Scientist: The target is an HPt domain-containing protein from Desulfovibrionaceae: MTGTTTPPPAPSPSVDARPAINAEWLTRMQTEKSAFLGRLFEVFLQDEPARMEALATAVNTRDLKQVAYLAHSLKGAAATMAMERLRDACRGLEFAAKGEGNLGAWLAAVLREADLVFATIRDNIP

The starting minibinder is: SNDHLIDYSKDPFFRRAKVLIAGEILQVKDPETRKRFLKMLDDAKSYSDLNKLLREMDEVAKQ

Colleague: All structures and outcomes here are computed, and none has been checked by experiment.

Scientist: The first trial makes the binder swaps D11S, L54F and D58W. What do the original residues touch?

Colleague: Binder Asp11 and Asp58 form salt bridges with target Arg51 and Arg28, respectively, while Leu54 has no steady partner. Predicted affinity falls sharply, and no reliable pose emerges. Losing the bridges while adding bulk may be responsible. The start remains our reference, the best design so far.

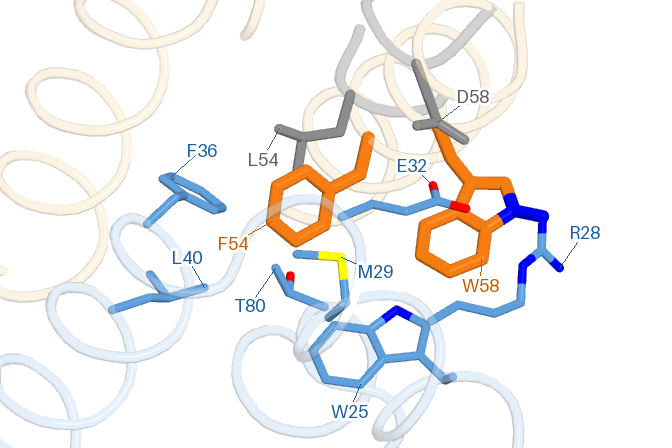
Binder swaps D58W and L54F near target Arg28, Met29 and Phe36, with old side chains gray, new ones orange and target residues blue. Throughout, dashed lines are the polar contacts of just the one model drawn; the discussion ignores those that don't recur across predictions.

Scientist: What about Y8Q, P12K and F13M?

Colleague: Tyr8 rests on target Ser73, Pro12 grazes Asp47, and Phe13 fills a greasy patch of Val43, Phe44, Ala77 and Met81. Predicted affinity falls. Lys12 bridges to Asp47 and Met13 keeps the patch, but Gln8 makes little contact. The lost aromatic rings probably outweigh the new bridge.

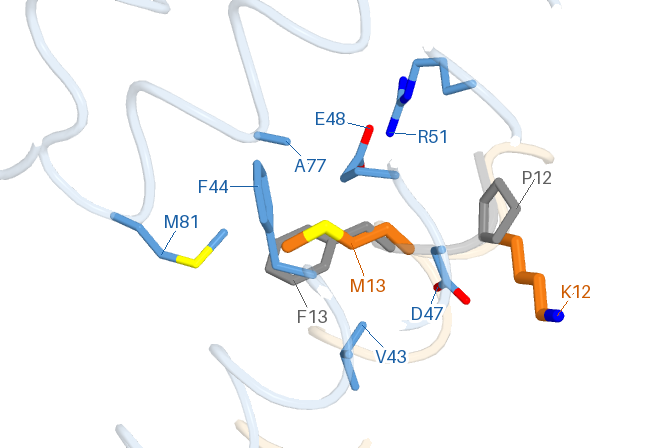
F13M and P12K beside target Val43, Phe44 and Asp47.

Scientist: And N2S with I6R?

Colleague: Asn2 has no regular partner, while Ile6, in the binder's opening loop, lies against target Tyr69 and His72. There is a steep fall in predicted affinity. Binder Tyr8 gains His72, but Arg6 sits near target Lys98, suggesting that charge repulsion replaces useful packing.

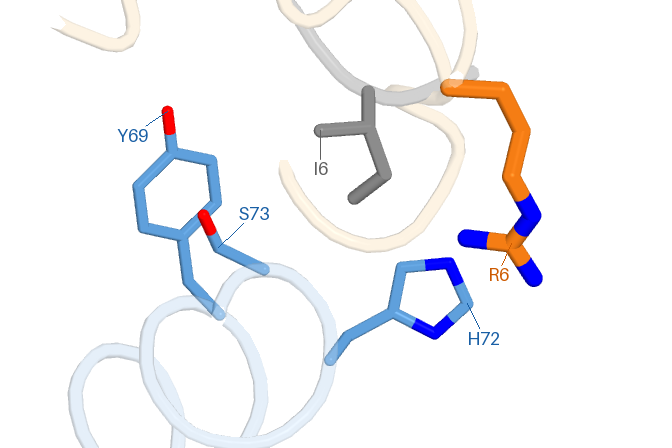
I6R beside target Tyr69 and His72.

Scientist: How do S1A, D11P and P12E fare?

Colleague: Ser1 brushes target His72, Asp11 pairs with Arg51, and Pro12 skims Asp47. Predicted affinity falls far, leaving no trustworthy pose. Proline cannot make the salt bridge, and Glu12 might repel target Asp47.

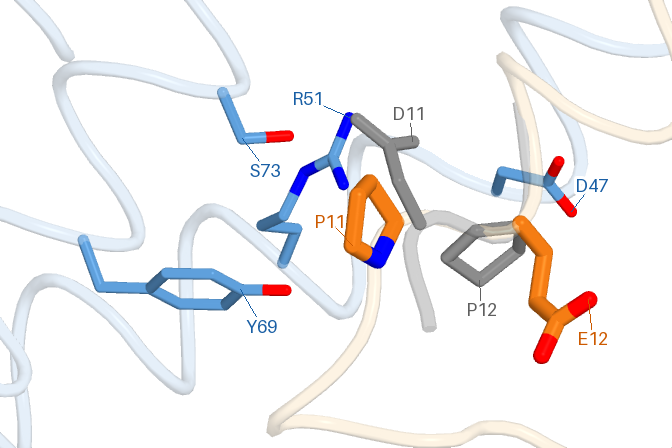
D11P and P12E near target Asp47 and Arg51.

Scientist: Suppose we take D7N, D11N and Y47W.

Colleague: Asp7 grazes target Tyr69, Asp11 bridges to Arg51, and Tyr47, in the binder's third helix, covers Gly76 and Ala77. Predicted affinity falls heavily. Trp47 spreads onto Ser73 and Thr80, while Asn11 hydrogen-bonds to Arg51 and Ser73. Neutral bonds may be poor substitutes for the charge pair, though the larger ring could also hurt.

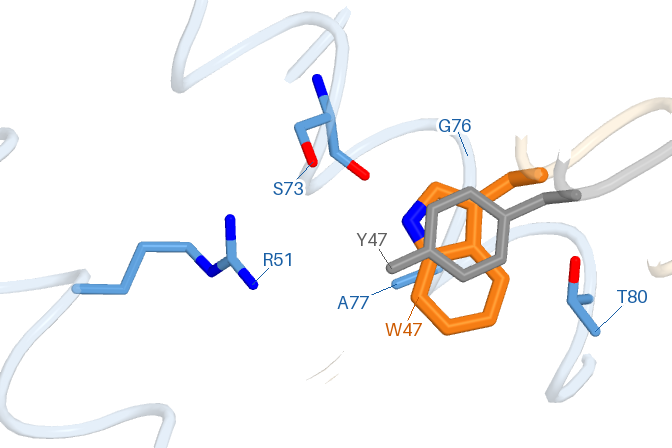
Y47W beside target Ser73, Gly76, Ala77 and Thr80.

Scientist: What happens with D3E and I6R?

Colleague: Asp3 hydrogen-bonds to target His72, and Ile6 leans on Tyr69 and His72. Predicted affinity falls. Glu3 finds no steady partner, and Arg6 again approaches target Lys98. Both trials with I6R lose ground, which suggests this spot suits a nonpolar side chain.

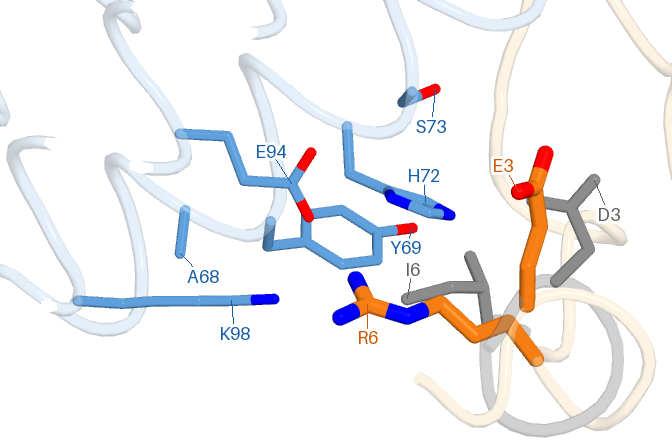
I6R and D3E near target Tyr69, His72 and Lys98.

Scientist: Next come H4A, P12R and R16K.

Colleague: His4 makes no lasting contact, and Pro12 just reaches target Asp47. Arg16, in the first helix, lies on Val43, bridges to Asp47 and hydrogen-bonds to Gln46. Predicted affinity rises, making this the reference. Arg12 now lies against Asp47, and Lys16 keeps Val43 and the bridge without Gln46. More positive charge around Asp47 plausibly helps, but no swap is isolated.

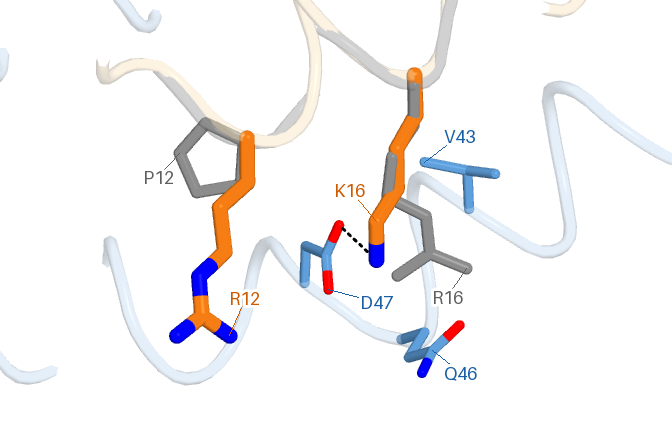
R16K and P12R beside target Val43, Gln46 and Asp47.

Scientist: From there, what about D58V and K62A?

Colleague: Asp58 pairs with target Arg28, and Lys62 has no steady contact. Predicted affinity rises, and both swaps carry forward. Val58 nestles against Arg28 and Glu32, Ala62 meets Glu32, and binder Glu24 gains a bridge to target Lys33. The carbon stems of these charged target residues seem to offer packing that compensates for the lost bridge.

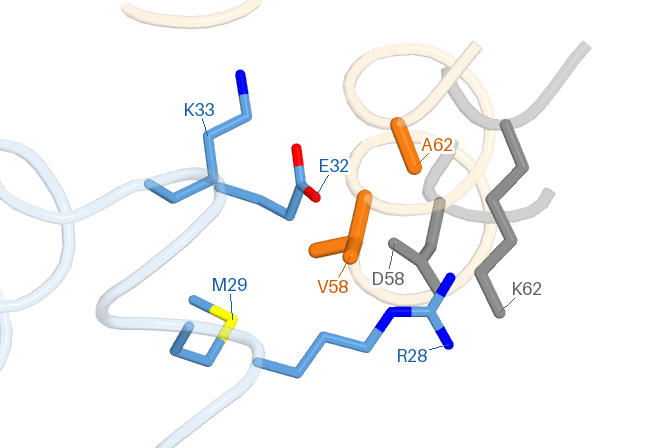
D58V and K62A near target Arg28, Met29 and Glu32.

Scientist: And R12Y with L20W?

Colleague: Arg12 now bridges to target Asp47, while Leu20 sits among Phe36, Arg39 and Leu40. Predicted affinity falls sharply, and the pose becomes unreliable. Tyrosine gives up the charge, and tryptophan may overfill the leucine's space.

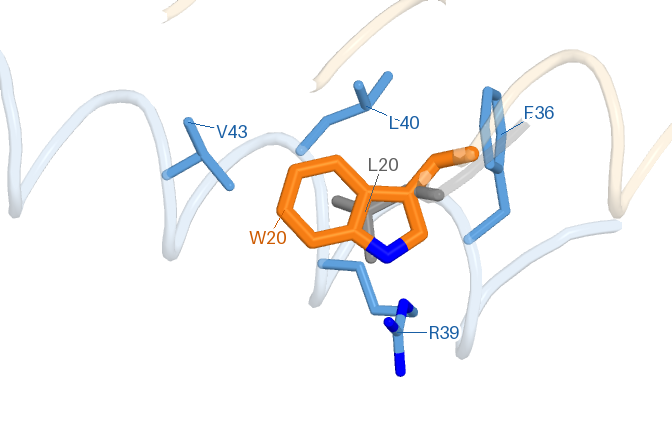
L20W beside target Phe36, Arg39 and Leu40.

Scientist: What do F13M, K16R and E59R do?

Colleague: Phe13 occupies its greasy patch, here including target Leu40. Lys16 holds Val43 and Asp47, and Glu59 brushes Arg28. The fall in predicted affinity is large. Met13 loses Leu40 and Ala77, Arg16 regains Gln46, and Arg59 has no steady partner. Binder Asn51 also loses its hydrogen bond to target Thr80. Flexible methionine probably fills the patch less well than a ring.

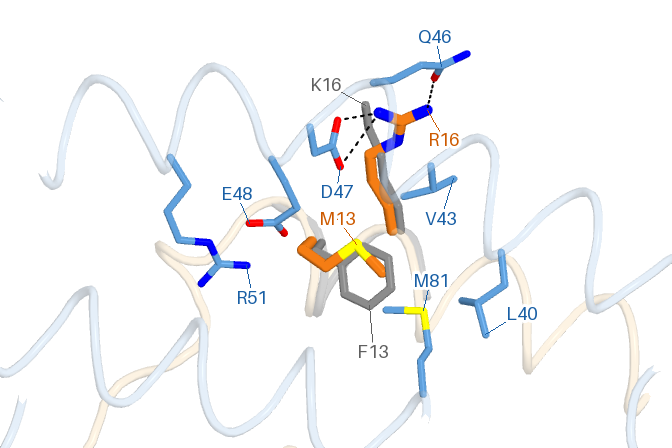
F13M and K16R near target Leu40, Val43, Asp47 and Met81.

Scientist: Consider D7E, A17P and N51G.

Colleague: Asp7 skims target Tyr69, Ala17 skims Leu40, and Asn51 rests against Thr80 with a hydrogen bond. Predicted affinity falls steeply. Glu7 meets His72, Pro17 meets Val43, and Gly51 hardly reaches Thr80. Binder Asp3 and Ile6 lose their hold around target His72. The loop may be displaced, and proline may distort the first helix.

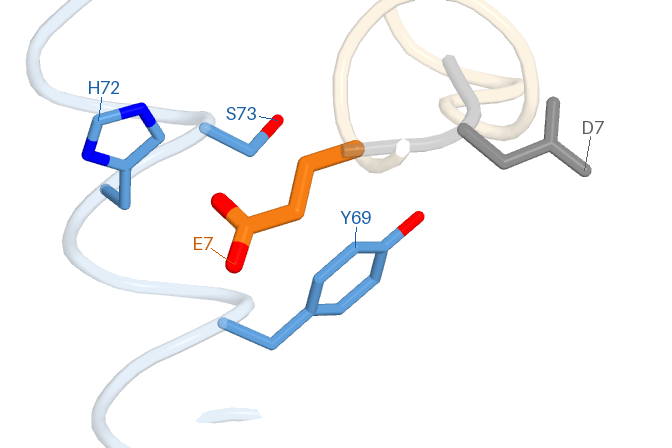
D7E near target Tyr69, His72 and Ser73.

Scientist: How about D7N, A17L and L54I?

Colleague: Asp7 and Ala17 lightly contact target Tyr69 and Leu40, respectively, and Leu54 now rests on Phe36. Predicted affinity rises, so this becomes the reference. Asn7 still grazes Tyr69, Ile54 keeps Phe36, and Leu17 reaches Thr80, although binder Asn51 loses its hydrogen bond there. Leucine may fill space that alanine leaves empty, but the swaps share the credit.

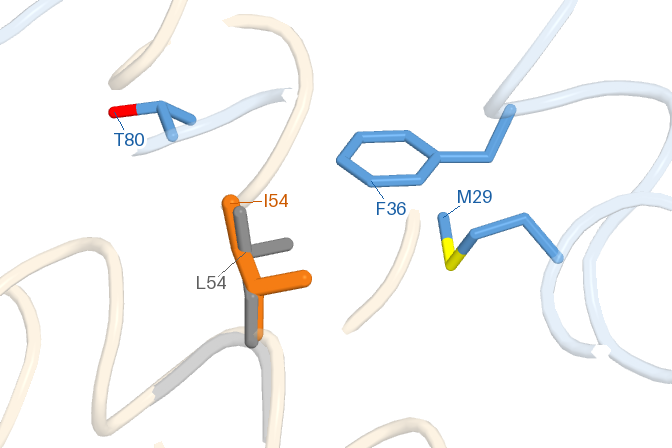
L54I beside target Met29, Phe36 and Thr80.

Scientist: What of S1N, I21A and N51G?

Colleague: Ser1 hovers near target His72, Lys75, Glu94 and Lys98. Ile21 contacts Phe36, and Asn51 contacts Thr80. Predicted affinity holds about steady, so the reference stays. Asn1 only brushes Lys98, Ala21 and Gly51 largely let go, and binder Leu17 leaves Thr80. These contacts appear dispensable, so N51G alone is unlikely to explain the earlier fall.

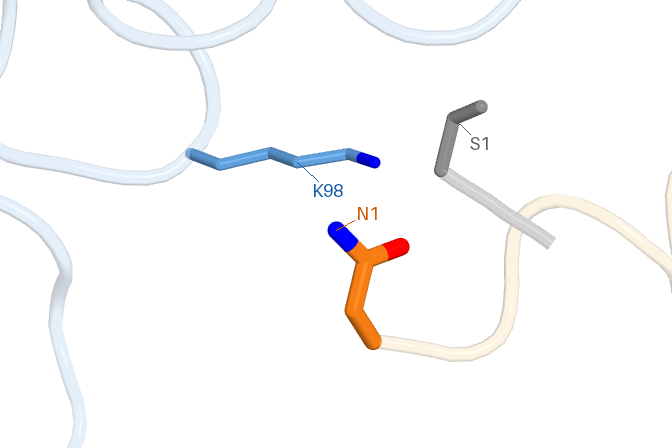
S1N near target Lys98, with the old binder laid onto the new pose.

Scientist: And K16N, Y47L and V58Q?

Colleague: Lys16 engages target Val43 and Asp47, Tyr47 covers Gly76 and Ala77, and Val58 meets Arg28, Met29 and Glu32. Predicted affinity falls a long way. Leu47 keeps its partners, but Asn16 loses the salt bridge and Gln58 retains only Met29. Binder Ile21 and Ala62 also disengage. Lost charge pairing and looser packing probably add up.

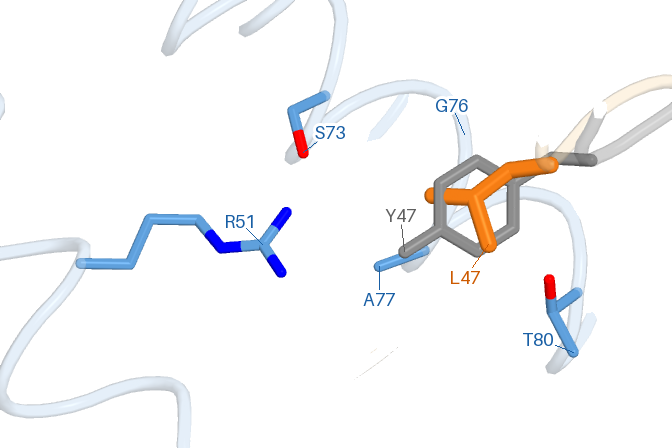
Y47L beside target Gly76 and Ala77.

Scientist: What follows from K16R, N51R and A62K?

Colleague: Lys16 contacts target Val43 and Asp47, Asn51 touches Thr80, and Ala62 touches Glu32. Predicted affinity is essentially unchanged, and the reference stands. All keep those partners, and Arg51 of the binder adds target Ala79, while binder Asp11 loses a hydrogen bond to Ser73 and Leu17 leaves Thr80. Either positive residue seems acceptable at position 16.

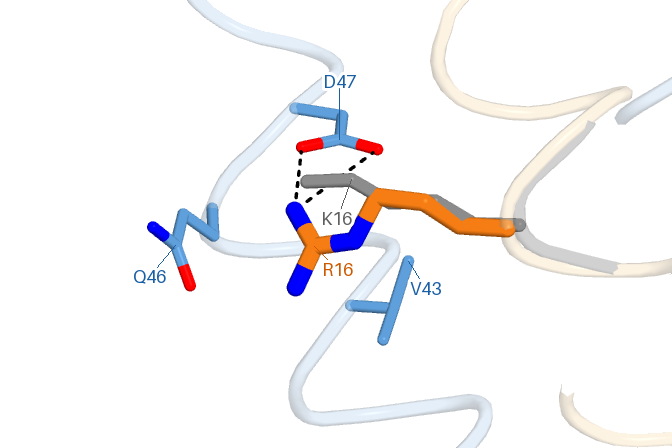
K16R beside target Val43, Gln46 and Asp47.

Scientist: Then R12P, I54L and A62K?

Colleague: Arg12 bridges to target Asp47, Ile54 lies on Phe36, and Ala62 on Glu32. Here predicted affinity falls. Leu54 and Lys62 keep their partners, but Pro12 scarcely reaches Asp47. The missing bridge is the likeliest cause, though a subtler packing change could contribute.

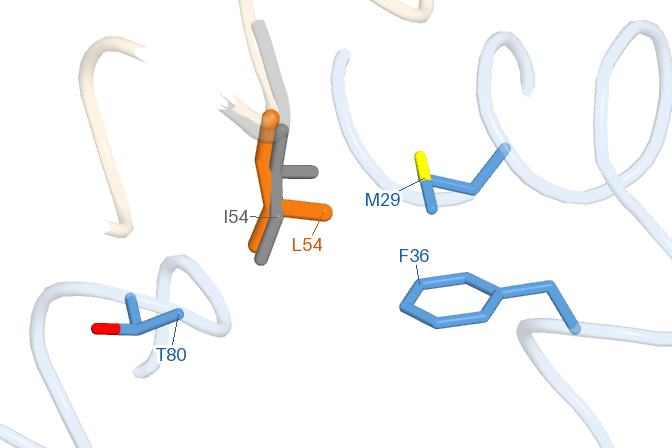
I54L beside target Met29, Phe36 and Thr80.

Scientist: What about F13A, K16E and A61R?

Colleague: Phe13 fills the patch around target Phe44, Lys16 pairs with Asp47, and Ala61 grazes Glu32 and Lys33. Predicted affinity falls drastically, with no dependable pose. Alanine would presumably leave a cavity, and glutamate would face Asp47 with a like charge.

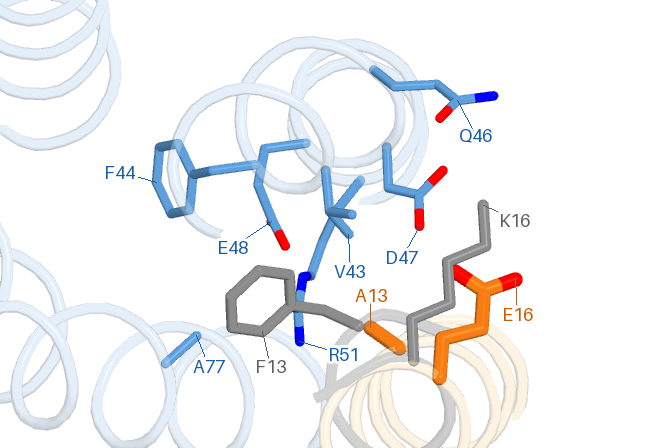
F13A and K16E near target Val43, Phe44 and Asp47, with the variant laid onto the earlier design's pose.

Scientist: Which design comes out best overall?

Colleague: The one carrying H4A, D7N, P12R, R16K, A17L, L54I, D58V and K62A. Its modelled interface is confident, and its predicted affinity is far above the start's: SNDALINYSKDRFFRKLKVLIAGEILQVKDPETRKRFLKMLDDAKSYSDLNKLIREMVEVAAQ

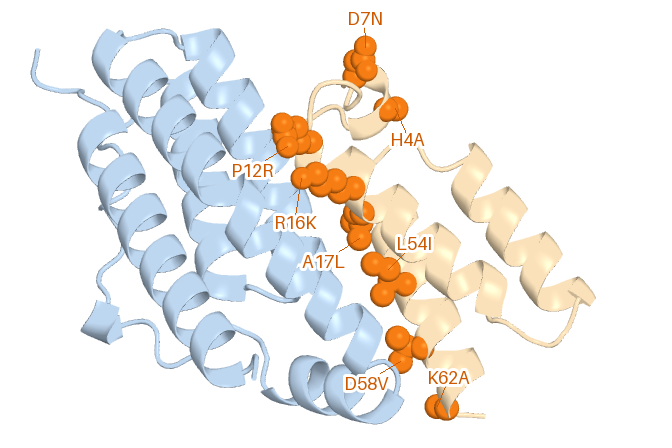
The final complex, with the target pale blue, the binder pale orange and side chains that differ from the start as orange spheres.

Scientist: So what does this target want from a binder?

Colleague: The predictions favor a nonpolar core flanked by matched charges. That means an aromatic ring at binder position 13 against target Val43, Phe44, Ala77 and Met81, and medium aliphatic residues at 20 and 54 around Phe36. Binder Leu17 and Tyr47 cover the stretch from target Gly76 to Thr80, and Val58 suits the surface around Met29.

They also favor an acid at 11 for target Arg51, positive residues at 12 and 16 for Asp47, and binder Glu24 facing Lys33 and Arg39. In the loop, binder Asp3, Ile6 and Tyr8 hold the region around target His72. Positions 1, 21, 51 and 62 look more forgiving.

Since the swaps come in groups, individual verdicts are inferences. Still, the predictions argue against arginine at 6, uncharged residues at 11, acids facing target Asp47, smaller side chains at 13, proline at 17 and tryptophan at 20.